Target, a bacterial homolog of the transcriptional repressor SmtB: MAVSKSEKSENISAKDENEFCNCNVIHEDVVNYVRERMLEQMQFEKLSMFFKAISDETRIKILYSLSRSKMCVCDLAALLGMTASAISHQLRVLRQAELVRSEKQGKVVYYMLSDNHVNTVFSNALEHIME

Starting nanobody: QVQLVESGGGLVQAGGSLRLSCAASGSDVTILAMGWYRQAPGKQRDFLAVISFFGGTDYADSVKGRFTISRDNAKNTAYLQMNSLKVEDTAVYYCAAQDLDDDDVDYWGQGTQVTVSS

The two are predicted to dock like this:
């Protein structure tokens, strides 16, 4: 529907067209289609937390490293030029975010990605920025 | 800043149960995990249980099977159900919360006393 402003009833409509958008042009069929497919609120919150946990540069480096091979804390520290204490702290965050898991083999604790979906998200994002 | 307020402590006889609550209030902090620790007089503070925003849990061996941690993310509240209490469970119980964005800072409550009498 065309832009139709009531010159009298809209005190602020004349000055910020982008903020108000011509609301008499709402595509209800599209809106309802999407509404029927909305996630539950808790799912949006979990997805937000998932991306927040990934979005740190140091955590990205650790996740990428673990996408290539399982690694212990000392090897990650050597690879990334960080202290073992700093690496251990980041791994605690990643484990609590359920992005990594660990496995003890003898006296060594190895870390790895929790499953393949983290790797897939990372690979797609990397492909996008490399184009 | 996050404030953690524990409640539910008290006096209980051995074999009894208590449920502790920890309500987190405050601004802009993304709470990744909440947990419980305890400290008996003259002892170090001991880890008991932790629960993540995603529902994953971990427990100290000393309380597995007797204690259950749970969390209501909508209320930013963690709970510790303590069953089959023993005299050695007597301690001050502390709630802790881990901030996602400032991972060097754990927030701590002021503690609640649990006393188990024989």
């Amino acid at each position: 529907m065309a832009v139709s402003k009531s010159e009298k009833s809209e005190n602020i409509s004349a000055k910020d067209e982008n903020e108000f958008c011509n609301c008499n042009v709402i595509h209800e069929d599209v809106v309802n289609y999407v509404r029927e497919r909305m996630l539950e609120q808790m799912q949006f919150e979990k997805l937000s937390m998932f991306f927040k946990a990934i979005s740190d540069e140091t955590r990205i480096k650790i996740l990428y490293s673990l996408s290539r091979s399982k690694m212990c804390v000392c090897d990650l520290a050597a690879l990334l030029g960080m202290t073992a204490s700093a690496i251990s702290h980041q791994l605690r965050v990643l484990r609590q975010a359920e992005l990594v898991r660990s496995e003890k083999q003898g006296k060594v604790v190895y870390y790895m990605l929790s499953d393949n979906h983290v790797n897939t998200v990372f690979s797609n994002a990397l492909e996008h920025i490399m184009e | 800043q996050v404030q953690l307020v524990e409640s539910g402590g008290g006096l209980v006889q051995a074999g009894g149960s208590l449920r502790l609550s920890c309500a987190a209030s405050g601004s802009d902090v993304t709470i990744l995990a909440m947990g419980w620790y305890r400290q008996a007089p003259g002892k170090q503070r001991d880890f008991l249980a932790v629960i993540s925003f995603f529902g994953g849990t971990d427990y100290a061996d000393s309380v597995k099977g007797r204690f259950t941690i749970s969390r209501d993310n909508a209320k930013n509240t963690a709970y510790l159900q303590m069953n089959s209490l023993k005299v050695e469970d007597t301690a001050v119980y502390y709630c802790a919360a881990q901030d996602l964005d400032d991972d060097d800072v754990d927030y701590w409550g002021q503690g609640t006393q649990v006393t188990v009498s024989s």

The site is mostly helical. It spans target residues M42, E45, K46, M49, F50, K52, A53 and R59, then H89, R92, V93, Q96 and A97, with E98 in a loop. Numbering is sequential along each chain, with no antibody scheme. All structures and shifts in binding here come from computation, not experiment. Each trial changes the baseline, the best nanobody so far.

## Trial 1

What does S52N do in CDR2, where serine hydrogen-bonds to target E98? The modelled interface improves, and N52 joins the baseline. Asparagine keeps the bond, adds one to the target's Q96 backbone and packs against both residues. Its longer amide seems to more than repay a lost backbone bond from binder G56 to E98.

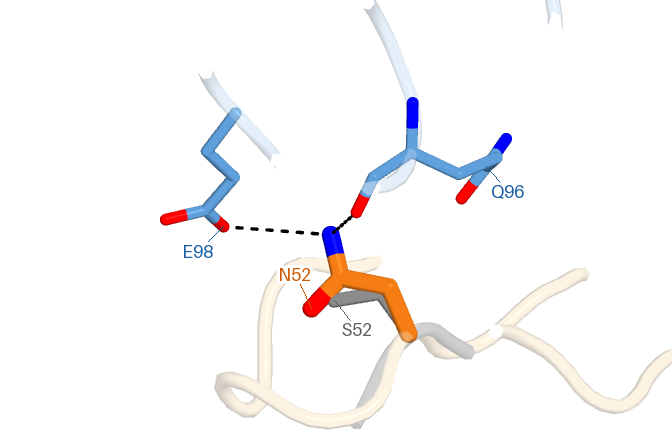
S52N beside target Q96 and E98, with the old side chain gray, the new one orange and target residues blue. These views use one predicted model apiece and draw its polar contacts as dashes; the text counts only contacts that most of the models share.

## Trial 2

Binder V50 in CDR2 grazes target Q96, and Q98 in CDR3 grazes R92, V93 and Q96. What follows from V50Q/Q98W? The modelled interface deteriorates. Q50 hydrogen-bonds to Q96 and W98 rests on R92, so these added contacts do not explain the loss.

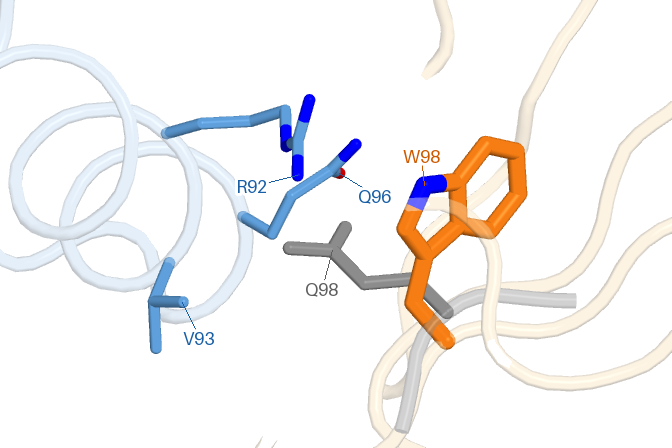
Q98W near target R92, V93 and Q96.

## Trial 3

How does L100A/D104A fare in CDR3, where leucine lies against target K52 and A53, and aspartate against H89? It makes the modelled interface deteriorate. A100 keeps K52 but loses A53. The alanines' backbones bond to target R59 and H89, and binder D101 pairs with K52, but these gains may not replace the leucine's packing.

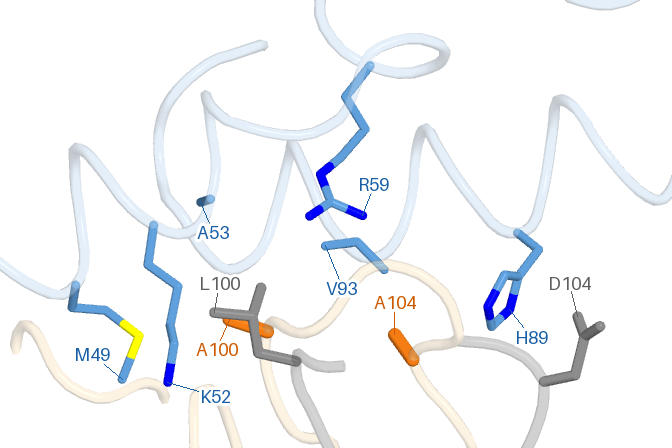
L100A/D104A with target K52, A53, R59 and H89.

## Trial 4

Binder T30 in CDR1 sits on target M49, and D104 on H89. What about T30D/D104G? The modelled interface improves, and both changes are kept. D30 packs against M49 and forms a salt bridge with target K52, while G104 bonds to H89 through its backbone. The charge pair plausibly helps, though either change could be responsible.

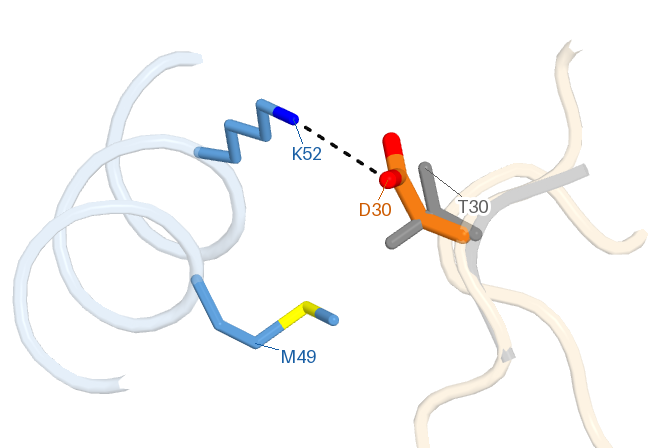
T30D beside target M49 and K52.

## Trial 5

What happens with Q98L/V105D, when binder Q98 leans on target R92 and V105, also in CDR3, has no lasting contact? Here the modelled interface improves, and the pair enters the baseline. L98 settles against target V93 and Q96, while D105 makes no consistent contact. Nonpolar packing on V93 is the likelier cause, but it is not isolated.

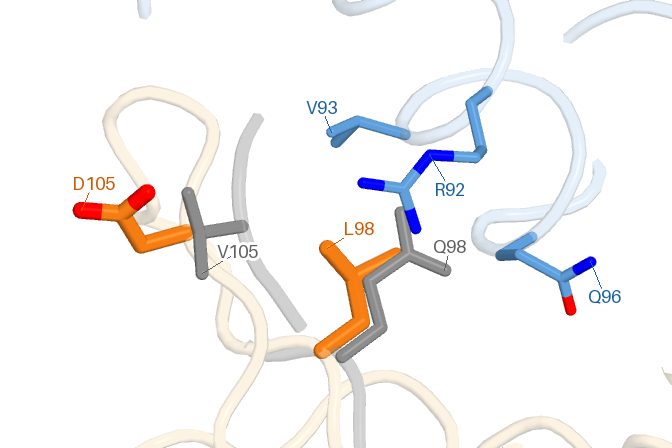
Q98L/V105D with target R92, V93 and Q96.

## Trial 6

Binder D30 pairs with target K52 and touches M49, while D102 in CDR3 packs on H89 and bonds to it through the backbone. What does D30N/D102S do? The modelled interface holds about steady, and the baseline stands. N30 still touches M49 and hydrogen-bonds to K52, and S102 keeps the backbone bond. Neither negative charge appears essential.

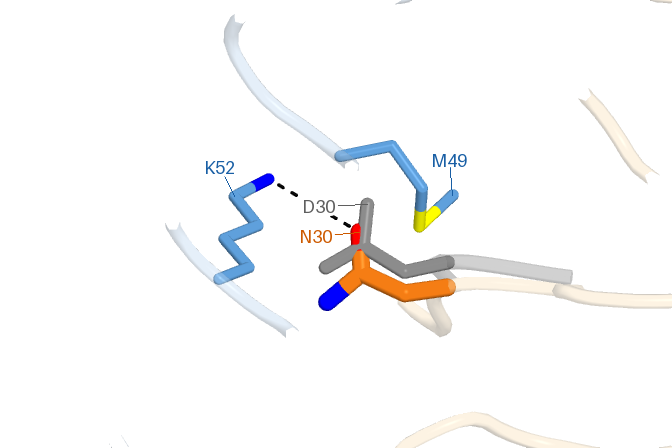
D30N beside target M49 and K52.

## Trial 7

And D30E/G56A, which lengthens the acid lying on target M49 and K52 and adds a methyl where CDR2 brushes target E98? The modelled interface deteriorates. E30 keeps the salt bridge but leaves M49, and A56 still only brushes E98. Binder N52, N73 and D102 also lose contacts with target Q96, M42 and H89 respectively, suggesting a shifted fit.

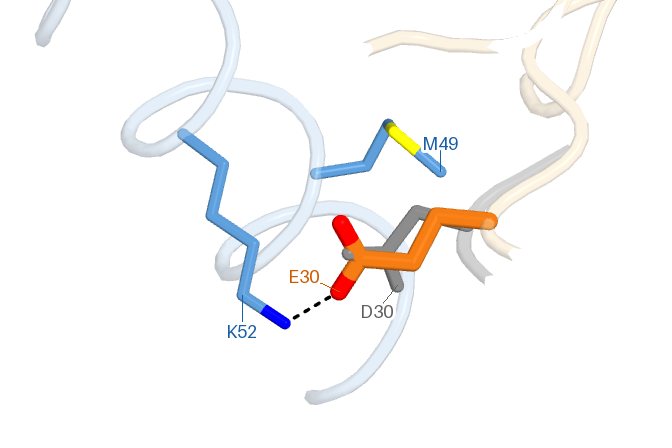
D30E beside target M49 and K52.

## Trial 8

Binder L100 covers target K52 and A53, and D103 in CDR3 only skims H89. What comes of L100I/D103E? The modelled interface is essentially unchanged, so neither is adopted. I100 adds target M49 and a backbone bond to R59, while E103 remains peripheral. A similarly sized nonpolar residue seems to serve equally well at 100.

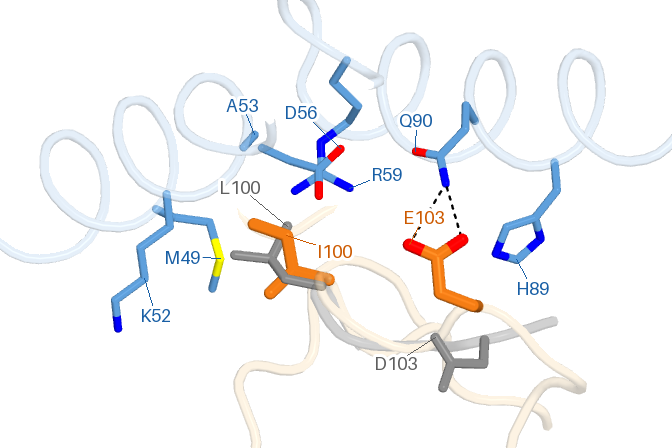
L100I/D103E with target M49, K52, A53, R59 and H89.

## Trial 9

Binder L32 in CDR1 nestles among target M49, V93, Q96 and A97, and N52 bonds to Q96 and E98. How does L32Y/N52D turn out? The modelled interface deteriorates sharply, and no reliable pose emerges. Tyrosine may crowd the leucine's niche, while aspartate cannot donate the amide's hydrogen bonds and would face the negative E98.

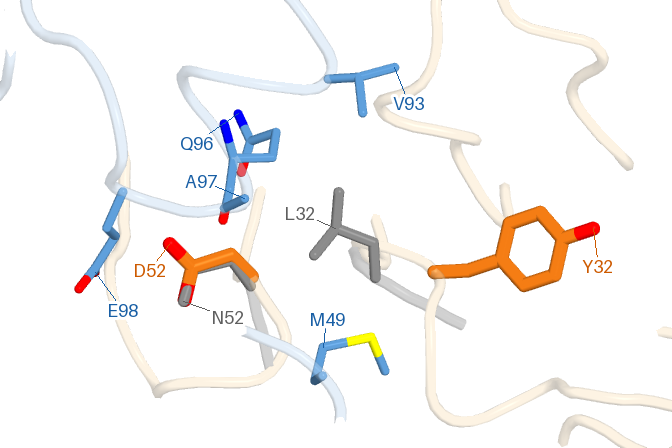
L32Y/N52D laid onto the earlier design's pose, near target M49, V93, Q96, A97 and E98.

## Trial 10

What about L98F/L100V, replacing the leucines on target V93 and Q96 and on K52 and A53? Little changes in the modelled interface, and the baseline stays. Both keep those neighbours, F98 adding target R92 and V100 adding M49, while binder D58 pairs with target R95. These positions seem to accept some variety in nonpolar shape.

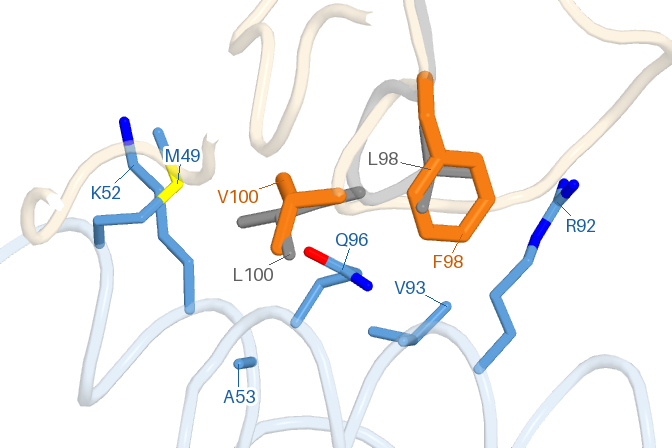
L98F/L100V with target M49, K52, A53, R92, V93 and Q96.

## Trial 11

Binder N52 bonds to target Q96 and E98, and L98 rests on V93 and Q96. Where does N52G/L98Q lead? The modelled interface deteriorates greatly. Both new residues merely graze the target, although binder G56 regains its backbone bond to E98. Losing the amide's bonds and the leucine's packing together probably accounts for the drop.

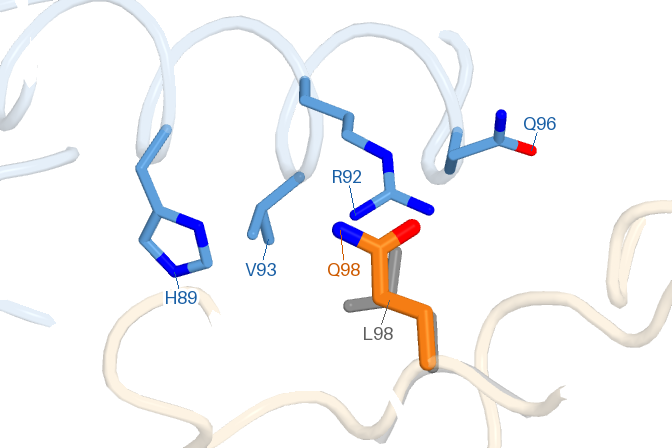
L98Q near target H89, R92, V93 and Q96.

## Trial 12

What does N52F/L100P do, replacing the amide at target Q96 and E98 and the leucine on K52 and A53? A steep deterioration of the modelled interface follows, with no dependable pose. Phenylalanine cannot supply the side-chain hydrogen bonds, and proline may distort CDR3; either could be to blame.

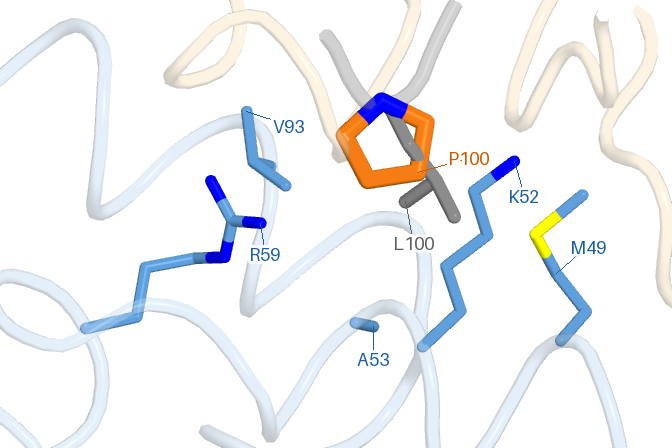
L100P near target M49, K52, A53 and R59.

## Trial 13

Binder V50 lightly touches target Q96, while F53 in CDR2 lies across E45, K46 and M49. How does V50T/F53T fare? The modelled interface deteriorates. T50 remains marginal and T53 only brushes K46 and M49. Losing the ring's broad coverage likely outweighs a new salt bridge from binder D58 to target R95.

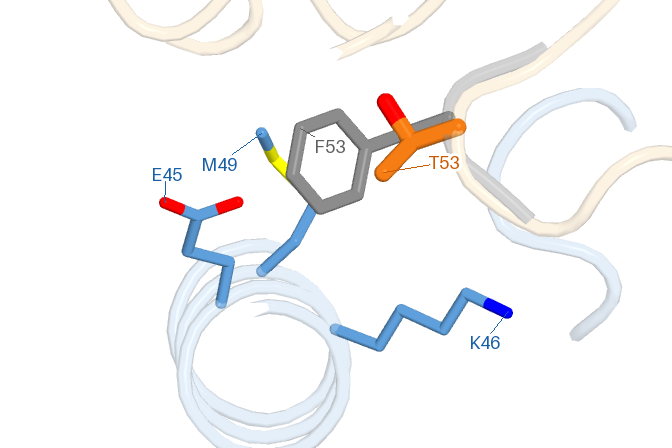
F53T beside target E45, K46 and M49.

## Trial 14

What happens when L32W/F53W enlarges both the leucine among target M49, V93, Q96 and A97 and the ring on E45, K46 and M49? The modelled interface deteriorates severely. W53 keeps the same partners, but W32 trades Q96 for A53. Binder L100 gains target R59, while D30 leaves M49 and N73 leaves M42, hinting that the bulk displaces the nanobody.

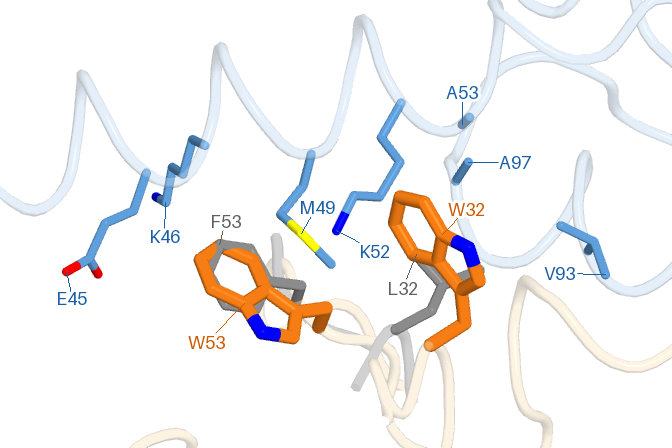
L32W/F53W with target E45, K46, M49, A53, V93 and A97.

## Trial 15

Binder A33 in CDR1 sits against target Q96, and G104 skims H89. What is the effect of A33G/G104A? Again the modelled interface deteriorates. G33 has no lasting contact, and A104 still only skims H89, though binder D103 gains a backbone bond there. The missing methyl at 33 may matter, or the loop may prefer glycine at 104.

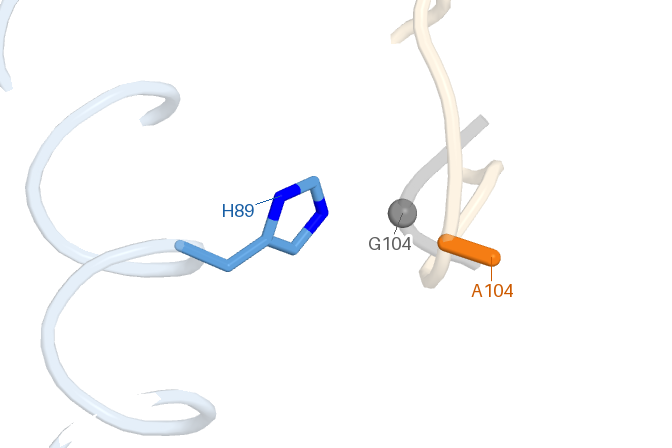
G104A beside target H89.

## Trial 16

What about L32M/D102H, changing the leucine among target M49, V93, Q96 and A97 and the aspartate against H89? The modelled interface deteriorates drastically, leaving no trustworthy pose to inspect. Methionine may fit less snugly than branched leucine, or histidine may be awkward beside H89.

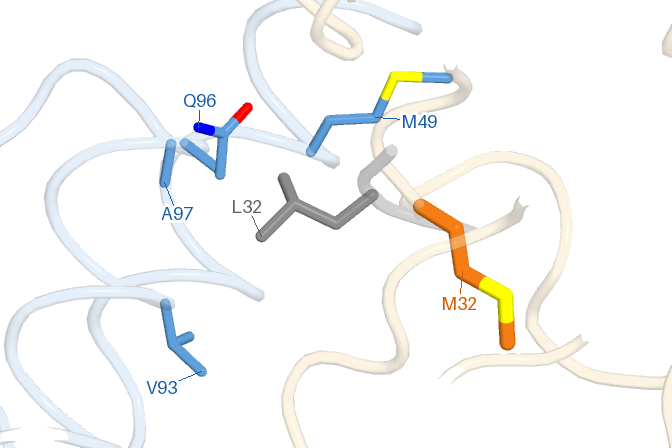
L32M near target M49, V93, Q96 and A97.

## Trial 17

What does L98K do on its own, where leucine packs against target V93 and Q96? The modelled interface deteriorates. Lysine puts a positive charge near target R92, and binder D106 loses its salt bridge to that arginine. Repulsion and lost nonpolar packing probably both contribute.

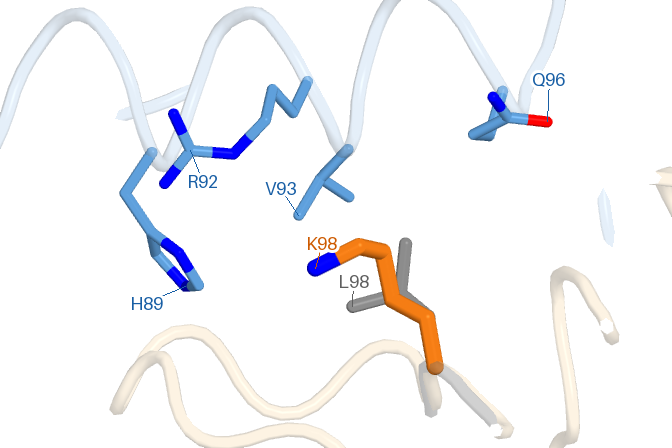
L98K near target H89, R92, V93 and Q96.

## The resulting design

The best design, from trial 5, carries T30D/S52N/Q98L/D104G/V105D. Its modelled interface is confidently predicted and much improved over the start.

Final nanobody: QVQLVESGGGLVQAGGSLRLSCAASGSDVDILAMGWYRQAPGKQRDFLAVINFFGGTDYADSVKGRFTISRDNAKNTAYLQMNSLKVEDTAVYYCAALDLDDDGDDYWGQGTQVTVSS

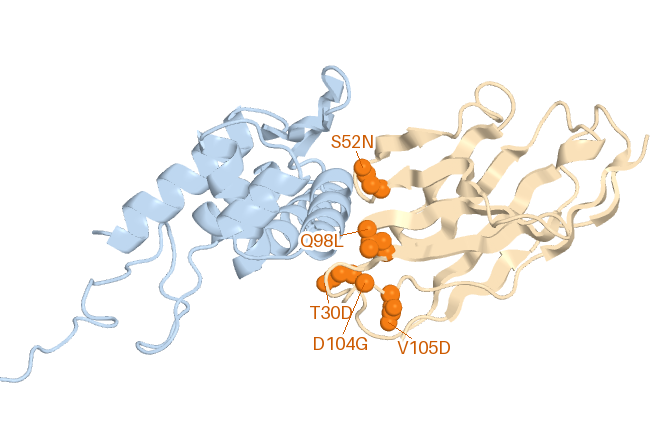
The final complex, with the target pale blue, the binder pale orange and side chains that differ from the start as orange spheres.

## What the target wants

The predictions favor nonpolar coverage of the helices around target M49 and V93. Leucine suits binder position 32, with alanine beside it at 33. Phenylalanines at 53 and 54 cover target K46 and M49, though 54 is never varied. Position 98 accepts leucine or phenylalanine, and 100 accepts leucine, isoleucine or valine.

Around this core, they favor asparagine at binder 52, bridging target Q96 and E98, and aspartate or asparagine at 30, facing K52. Binder D106 pairs with target R92, the backbone at 102 bonds to H89, and framework N73 touches M42.

They disfavor a positive charge at binder 98, near target R92. Replacing L32 or N52, shrinking F53 or A33, and putting alanine or proline at 100 also look risky, although these warnings all come from paired changes.